The starting design is a 116-residue nanobody that lies across the strands of its target, an ACT domain-containing protein from Dyadobacter.

Target: MENQPAGPSRISIYASDVNNVLSRILHTFGKSRFDVHYIQIFKTEDPELKLIIVEASFPKEMMTLIISRIEKIIEVHRAFAHLEEEQETKAL

Starting design: EVQLVESGGGLVQPGRSLTLSCAASGFTSPIFFAGWYRQAPGKQRELVAAIIRTAKAYADSVKGRFTISRDNAKNSIYLQMNSLRPEDTALYYCAALERGGLKAYWGQGTQVTVSS

Predicted structure:
Amino acid sequence: MENQPAGPSRISIYASDVNNVLSRILHTFGKSRFDVHYIQIFKTEDPELKLIIVEASFPKEMMTLIISRIEKIIEVHRAFAHLEEEQETKAL
Amino acid sequence: EVQLVESGGGLVQPGRSLTLSCAASGFTSPIFFAGWYRQAPGKQRELVAAIIRTAKAYADSVKGRFTISRDNAKNSIYLQMNSLRPEDTALYYCAALERGGLKAYWGQGTQVTVSS
Repeated sequence: MENQPAGPSRISIYASDVNNVLSRILHTFGKSRFDVHYIQIFKTEDPELKLIIVEASFPKEMMTLIISRIEKIIEVHRAFAHLEEEQETKAL
Repeated sequence: EVQLVESGGGLVQPGRSLTLSCAASGFTSPIFFAGWYRQAPGKQRELVAAIIRTAKAYADSVKGRFTISRDNAKNSIYLQMNSLRPEDTALYYCAALERGGLKAYWGQGTQVTVSS
């Protein structure tokens, strides 16, 4: 119904400290029992900044709340999601 | 409305080069994040390259071969792909987030096929 798990959602996180950010994210997702599919970390040309990509399954209506919680982590500069409707309509 | 339109894909031989372009329109603020992603059949969509503010990031598999760039005056994002390999075959998508936005938009994708 409205709360059925959706397909994977992707969140991008631009942050200065990967370890603390990942610890807090995994704690949050674990408490909510959201399924984390993978996490990737990319170094940027700015050695103080990393791009973290998290792909997980959670109710789509929770996206804004999840982003807001991630952005309250002091090491996080920005977090944002990708629009999921476009994934279902990918070019053929 | 916000639109991202990719172009420049095609069929090329291994070792050749392509330049992908992404024209962005409809944003009301400067672009904060821009990225190129790709999705091969049966695989997850993966990041290829990104610009966040002024810092660039690349997947290990494309470092030294691909270069991301942007032209703020044209609201365009580019991916220069050199020394193409069959493994680079995929549907390539651009994504962009405006300053202050919460969700990045996807384009519809442009196909790159590297085959002899």

All structures and binding outcomes here are computed, not measured. Numbering runs sequentially along each chain, not by an antibody scheme.

The binder's CDR3 loop makes hydrogen bonds from its backbone to target R78, A81 and L83. CDR1 covers target Y14, R78 and F80, while CDR2 meets target Y14, T44 and E45. The framework also takes part, reaching target R10, F42, I53, H82 and L83. Each candidate is compared with the working design, the best so far.

Q: Binder A104 in CDR3 rests on target F80 and H82 and pairs backbones with target A81 and L83. What is the verdict on A to H at position 104: tighter, looser or the same?

A: Far looser, by prediction. No reliable pose emerges, so crowding by the larger ring is only an inference.

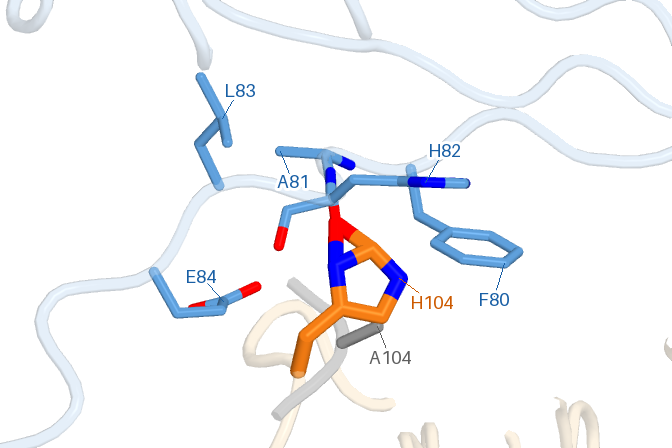
A to H at position 104 near target F80, A81, H82 and L83, with the old side chain gray, the new one orange and target residues blue. Each close-up shows one of several predicted models, with close polar atoms joined by dashes; the text follows the consensus of the predictions, so the two can differ.

Q: Binder K56 in CDR2 lies against target E45, and their backbones share a hydrogen bond. Does K to S at position 56 at least match the working design?

A: No, it is predicted to fall far short. The binder cannot be placed with confidence. Serine could keep the backbone bond, so lysine's length or its charge near the glutamate may matter.

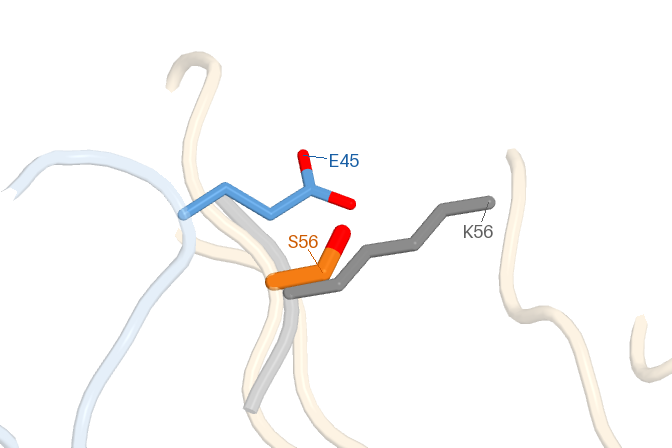
K to S at position 56, beside target E45.

Q: Binder A57 in CDR2 sits against target T44. Assume A to V at position 57. Is binding predicted to drop?

A: Yes, steeply. There is no dependable pose to inspect, but branched valine may need more room than this spot offers.

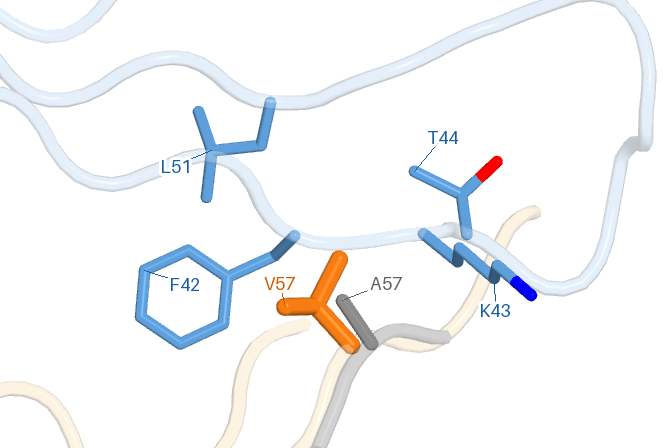
A to V at position 57, with target F42, K43, T44 and L51.

Q: Binder K103 in CDR3 touches target A81 and L83. Would K to S at position 103 make a poorer binder?

A: No, it is predicted to be about as good, and lysine stays. Serine touches only target L83, which suggests that lysine's length and charge add little here.

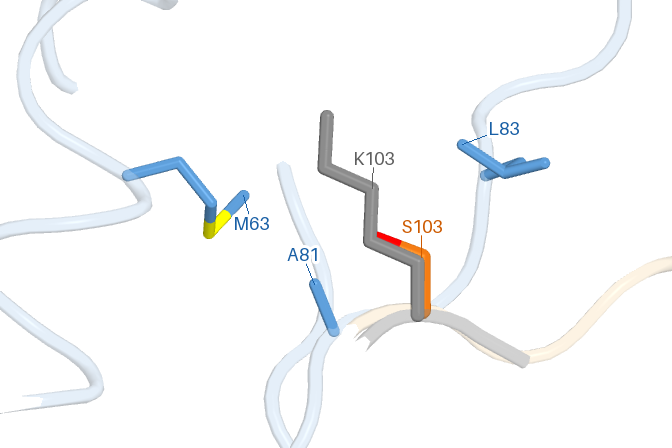
K to S at position 103, with target M63, A81 and L83.

Q: Is A to Q at position 57, replacing the methyl group against target T44, an improvement?

A: No, it is a large predicted step backward, with no trustworthy pose. Flexible glutamine fares as badly as valine, pointing to size as the likely problem.

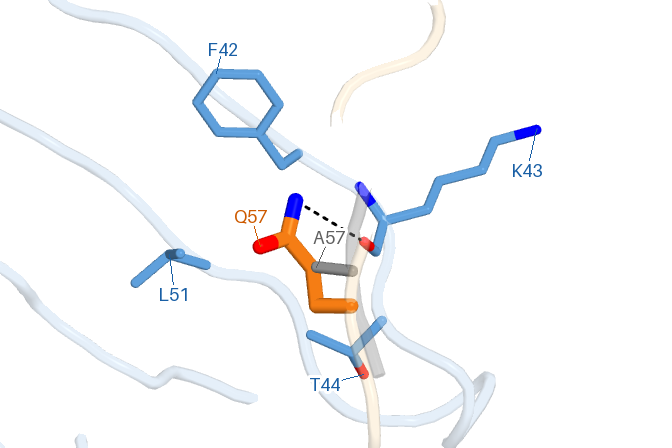
A to Q at position 57, with target F42, K43, T44 and L51.

Q: Take A to T at position 57 with A to V at position 104, changing the side chains on target T44 and on target F80 and H82. Tighter, looser or the same?

A: Much looser in the prediction, and the placement is uncertain. Both add branched bulk near the backbone, but neither can be blamed alone.

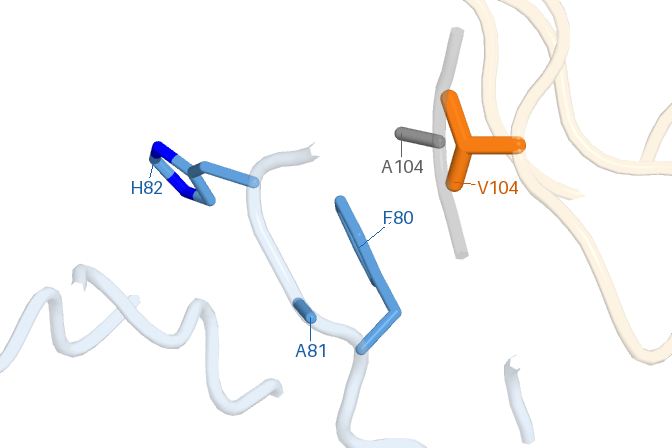
A to V at position 104, with target F80, A81 and H82.

Q: We need something at least as good as the working design. Does K to F at position 103, where lysine meets target A81 and L83, clear that bar?

A: Yes, it is predicted to surpass it and is carried forward. Phenylalanine keeps both contacts and reaches target M63 on a helix. Its ring probably suits this nonpolar patch better than lysine or serine does.

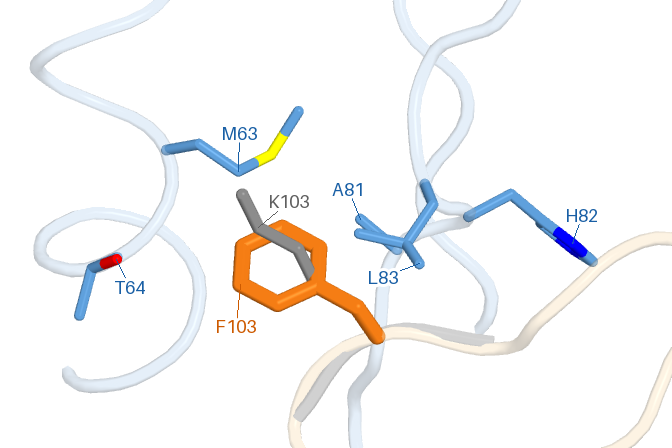
K to F at position 103, with target M63, A81 and L83.

Q: Binder F32 in CDR1 leans on target R78. With F to I at position 32, is binding predicted to drop?

A: No, it is predicted to stay level, and the mutation is set aside. Isoleucine still meets target R78, and binder I52 picks up target L49 and L51. A ring seems dispensable at position 32.

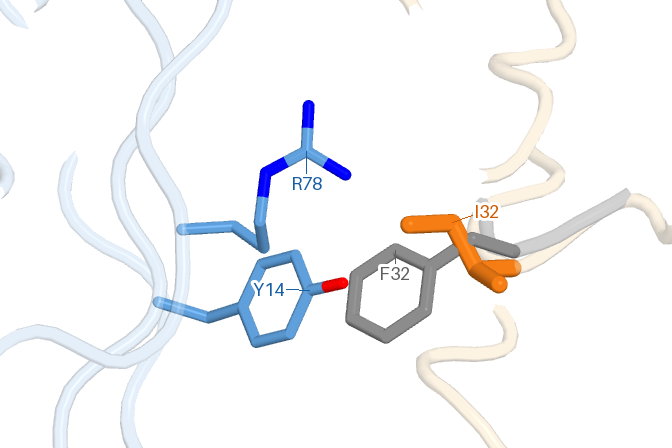
F to I at position 32, with target Y14 and R78.

Q: Binder L102 in CDR3 holds target A81 only through a backbone hydrogen bond. Would L to K at position 102 give a poorer binder?

A: No, a better one by prediction, and it becomes the working design. Lysine keeps that bond, lies along target I67 and forms a salt bridge with target E71. Binder F103 also reaches target I67, and binder K56 adds a hydrogen bond to target E45. These contacts may help, but so may simply removing a greasy leucine that has no packing partner on the target.

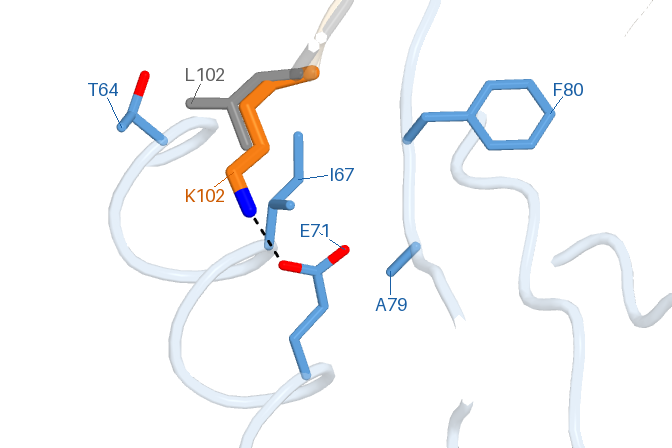
L to K at position 102, with target T64, I67 and E71.

Q: Binder G101 bonds to target R78 through its backbone, and binder K102 engages target I67, E71 and A81. Is G to Q at position 101 plus K to Y at position 102 an improvement?

A: No, it is a predicted step backward. The backbone bonds survive and tyrosine touches target I67 and E71, but a hydrogen bond replaces the salt bridge, and binder F103 loses target I67. The cost could lie in tyrosine's bulk or in giving up glycine's flexibility.

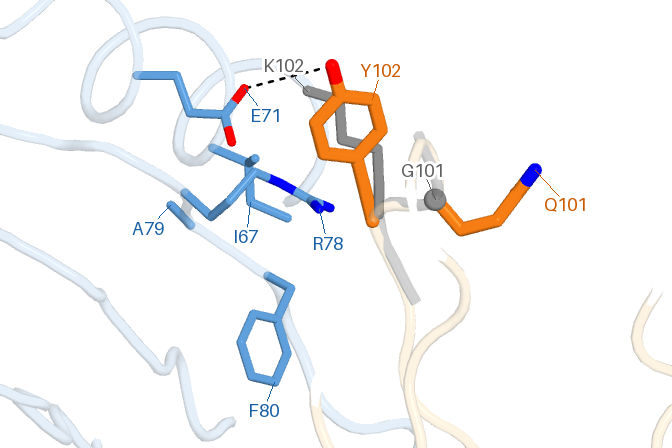
G to Q at position 101 and K to Y at position 102, with target I67, E71 and R78.

Q: Binder A104 still rests on target F80 and H82 and bonds to target A81 and L83. On the present working design, is A to H at position 104 tighter, looser or the same?

A: Again far looser, as computed. Histidine keeps the packing and adds a hydrogen bond to target H82, but the backbone bond to target L83 disappears. The larger side chain plausibly pries the paired backbones apart.

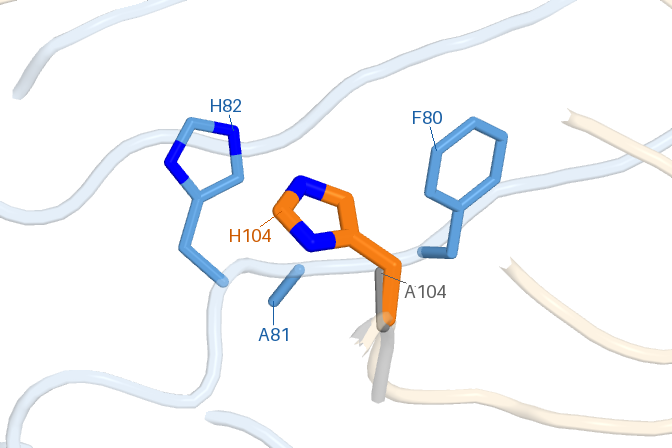
A to H at position 104, with target F80, A81 and H82.

Q: Binder I52 in CDR2 touches target Y14, and binder L97 in CDR3 touches target F80. Does I to W at position 52 with L to F at position 97 at least equal the working design?

A: No, its predicted binding falls far short. Tryptophan adds target L49, H77 and R78, phenylalanine adds target R78, and binder F33 gains contacts, while binder F32, K56 and F103 each lose one. The combined bulk may shift the binder, though the contacts do not settle the cause.

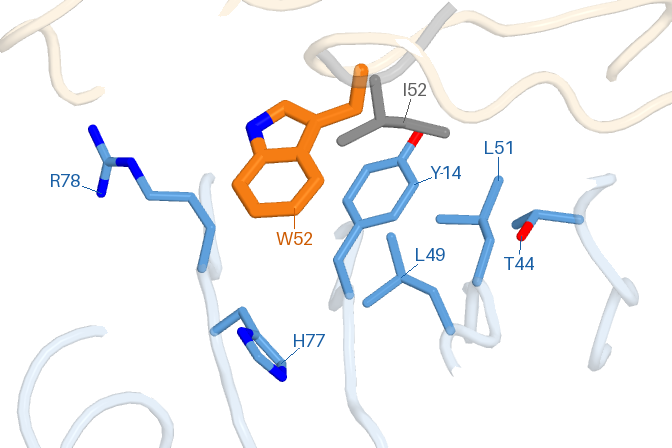
I to W at position 52, with target Y14, L49, H77 and R78.

Q: Assume L to D at position 97, where leucine lies on target F80. Is binding expected to drop?

A: Yes, a sharp drop is predicted, with no credible pose. Burying a charge against a phenyl ring probably costs hydration and returns little.

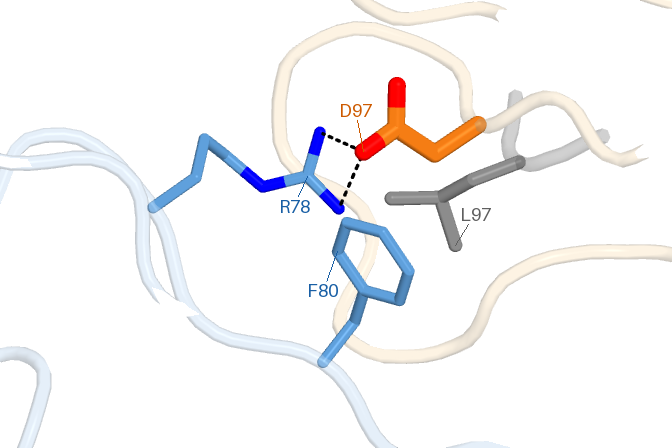
L to D at position 97, with target R78 and F80.

Q: Binder A55 in CDR2 only grazes target Y14, T44, E45 and D46. Would A to Y at position 55 make a poorer binder?

A: No, it is modelled as about equal, so alanine stays. Tyrosine settles against target E45 and D46, and binder F103 gains target H82. A ring on this acidic loop seems to earn little.

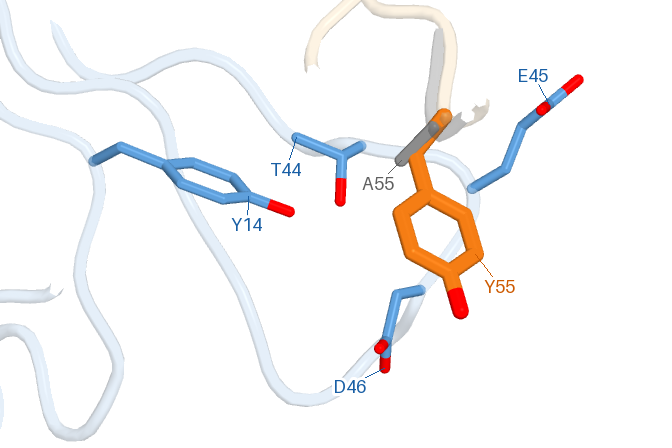
A to Y at position 55, with target Y14, T44, E45 and D46.

Q: Binder F32 now touches target Y14 and R78, and binder I52 touches target Y14. Is F to I at position 32 with I to F at position 52 an improvement?

A: Yes, a predicted improvement, and both mutations are kept. Binder F52 spans target Y14, L49 and R78, while binder I32 has no lasting contact. Binder F33 gains target Y14 and binder Y37 gains target R10, though binder K56 and F103 each lose a contact. The earlier neutral result at position 32 hints that the new ring drives the gain, but the smaller neighbour may be making room for it.

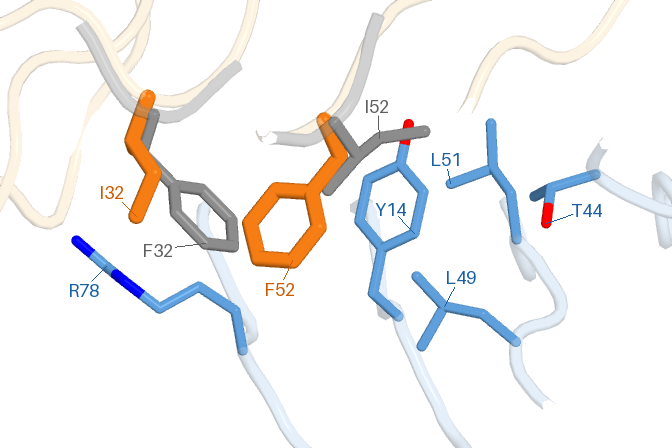
F to I at position 32 and I to F at position 52, with target Y14, L49 and R78.

Q: Binder F103 now rests on target M63 and A81. What is the verdict on F to Y at position 103: tighter, looser or the same?

A: About the same, by prediction, and phenylalanine stays. Tyrosine keeps both contacts and adds target L83, while binder Y37 loses target R10. The shared ring is probably what counts.

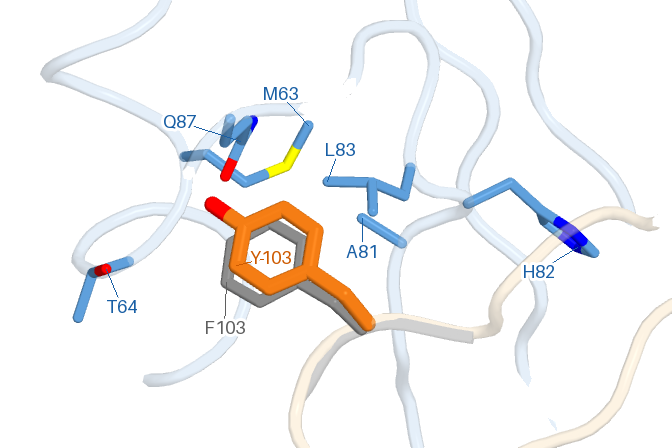
F to Y at position 103, with target M63, A81 and L83.

Q: Binder A59 in CDR2 just brushes target F42. Does A to N at position 59 meet the standard of the working design?

A: Yes, it is predicted to match it, though it is not adopted. Asparagine likewise only skims target F42, so this position seems peripheral.

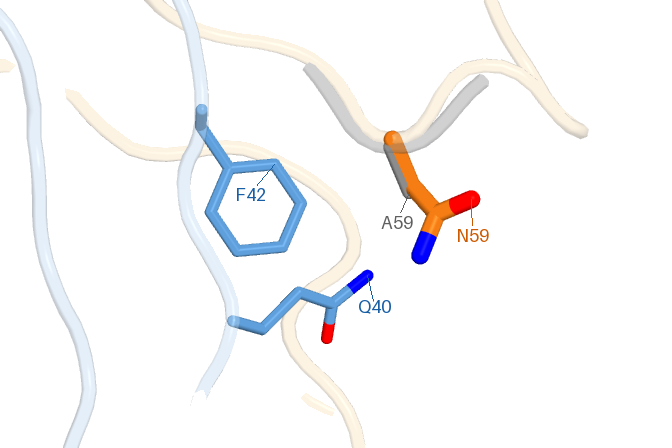
A to N at position 59, with target Q40 and F42.

Q: Binder K102 now touches target T64 and pairs backbones with target A81. Given K to P at position 102, is binding predicted to drop?

A: No, it is predicted to hold level, and lysine remains. Proline keeps the backbone bond, presumably through its carbonyl, but loses target T64, and binder Y37 loses target R10. The earlier salt bridge, already absent from the working design's model, appears inessential.

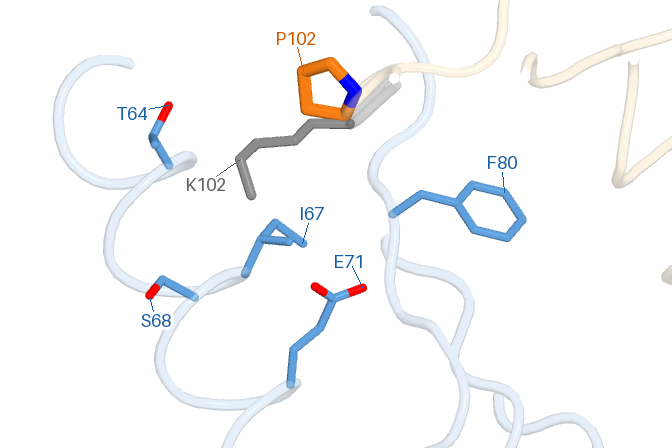
K to P at position 102, with target T64, I67 and E71.

The best design combines F to I at position 32, I to F at position 52, L to K at position 102 and K to F at position 103. It is predicted to bind far better than the start, with a confidently modelled interface.

Its sequence: EVQLVESGGGLVQPGRSLTLSCAASGFTSPIIFAGWYRQAPGKQRELVAAIFRTAKAYADSVKGRFTISRDNAKNSIYLQMNSLRPEDTALYYCAALERGGKFAYWGQGTQVTVSS

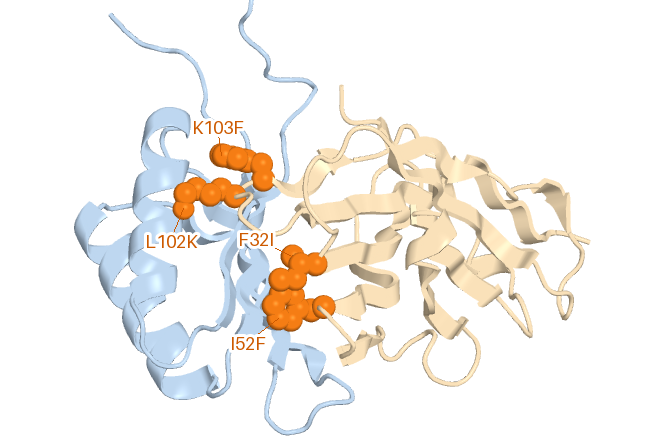
The whole final complex, with the target pale blue, the binder pale orange and the side chains that differ from the start as orange spheres.

The predictions favor a binder whose CDR3 backbone pairs with target A81 and L83, supported by binder Y37 and W106 on target H82 and binder L47 on target F42 and I53. They favor an aromatic ring at binder position 103 to reach target M63, nonpolar L97 on target F80, and K56 beside target E45. Binder F52, in company with I32, suits the patch around target Y14. Binder positions 55 and 59 look more forgiving, and position 102 takes lysine or proline about equally well.

The predictions argue against enlarging binder A57 or A104, shortening K56 to serine, putting aspartate at 97, or combining W52 with F97 or Q101 with Y102. On this target, added bulk appears to pay where it reaches a suitable patch without disturbing the closely fitted backbones.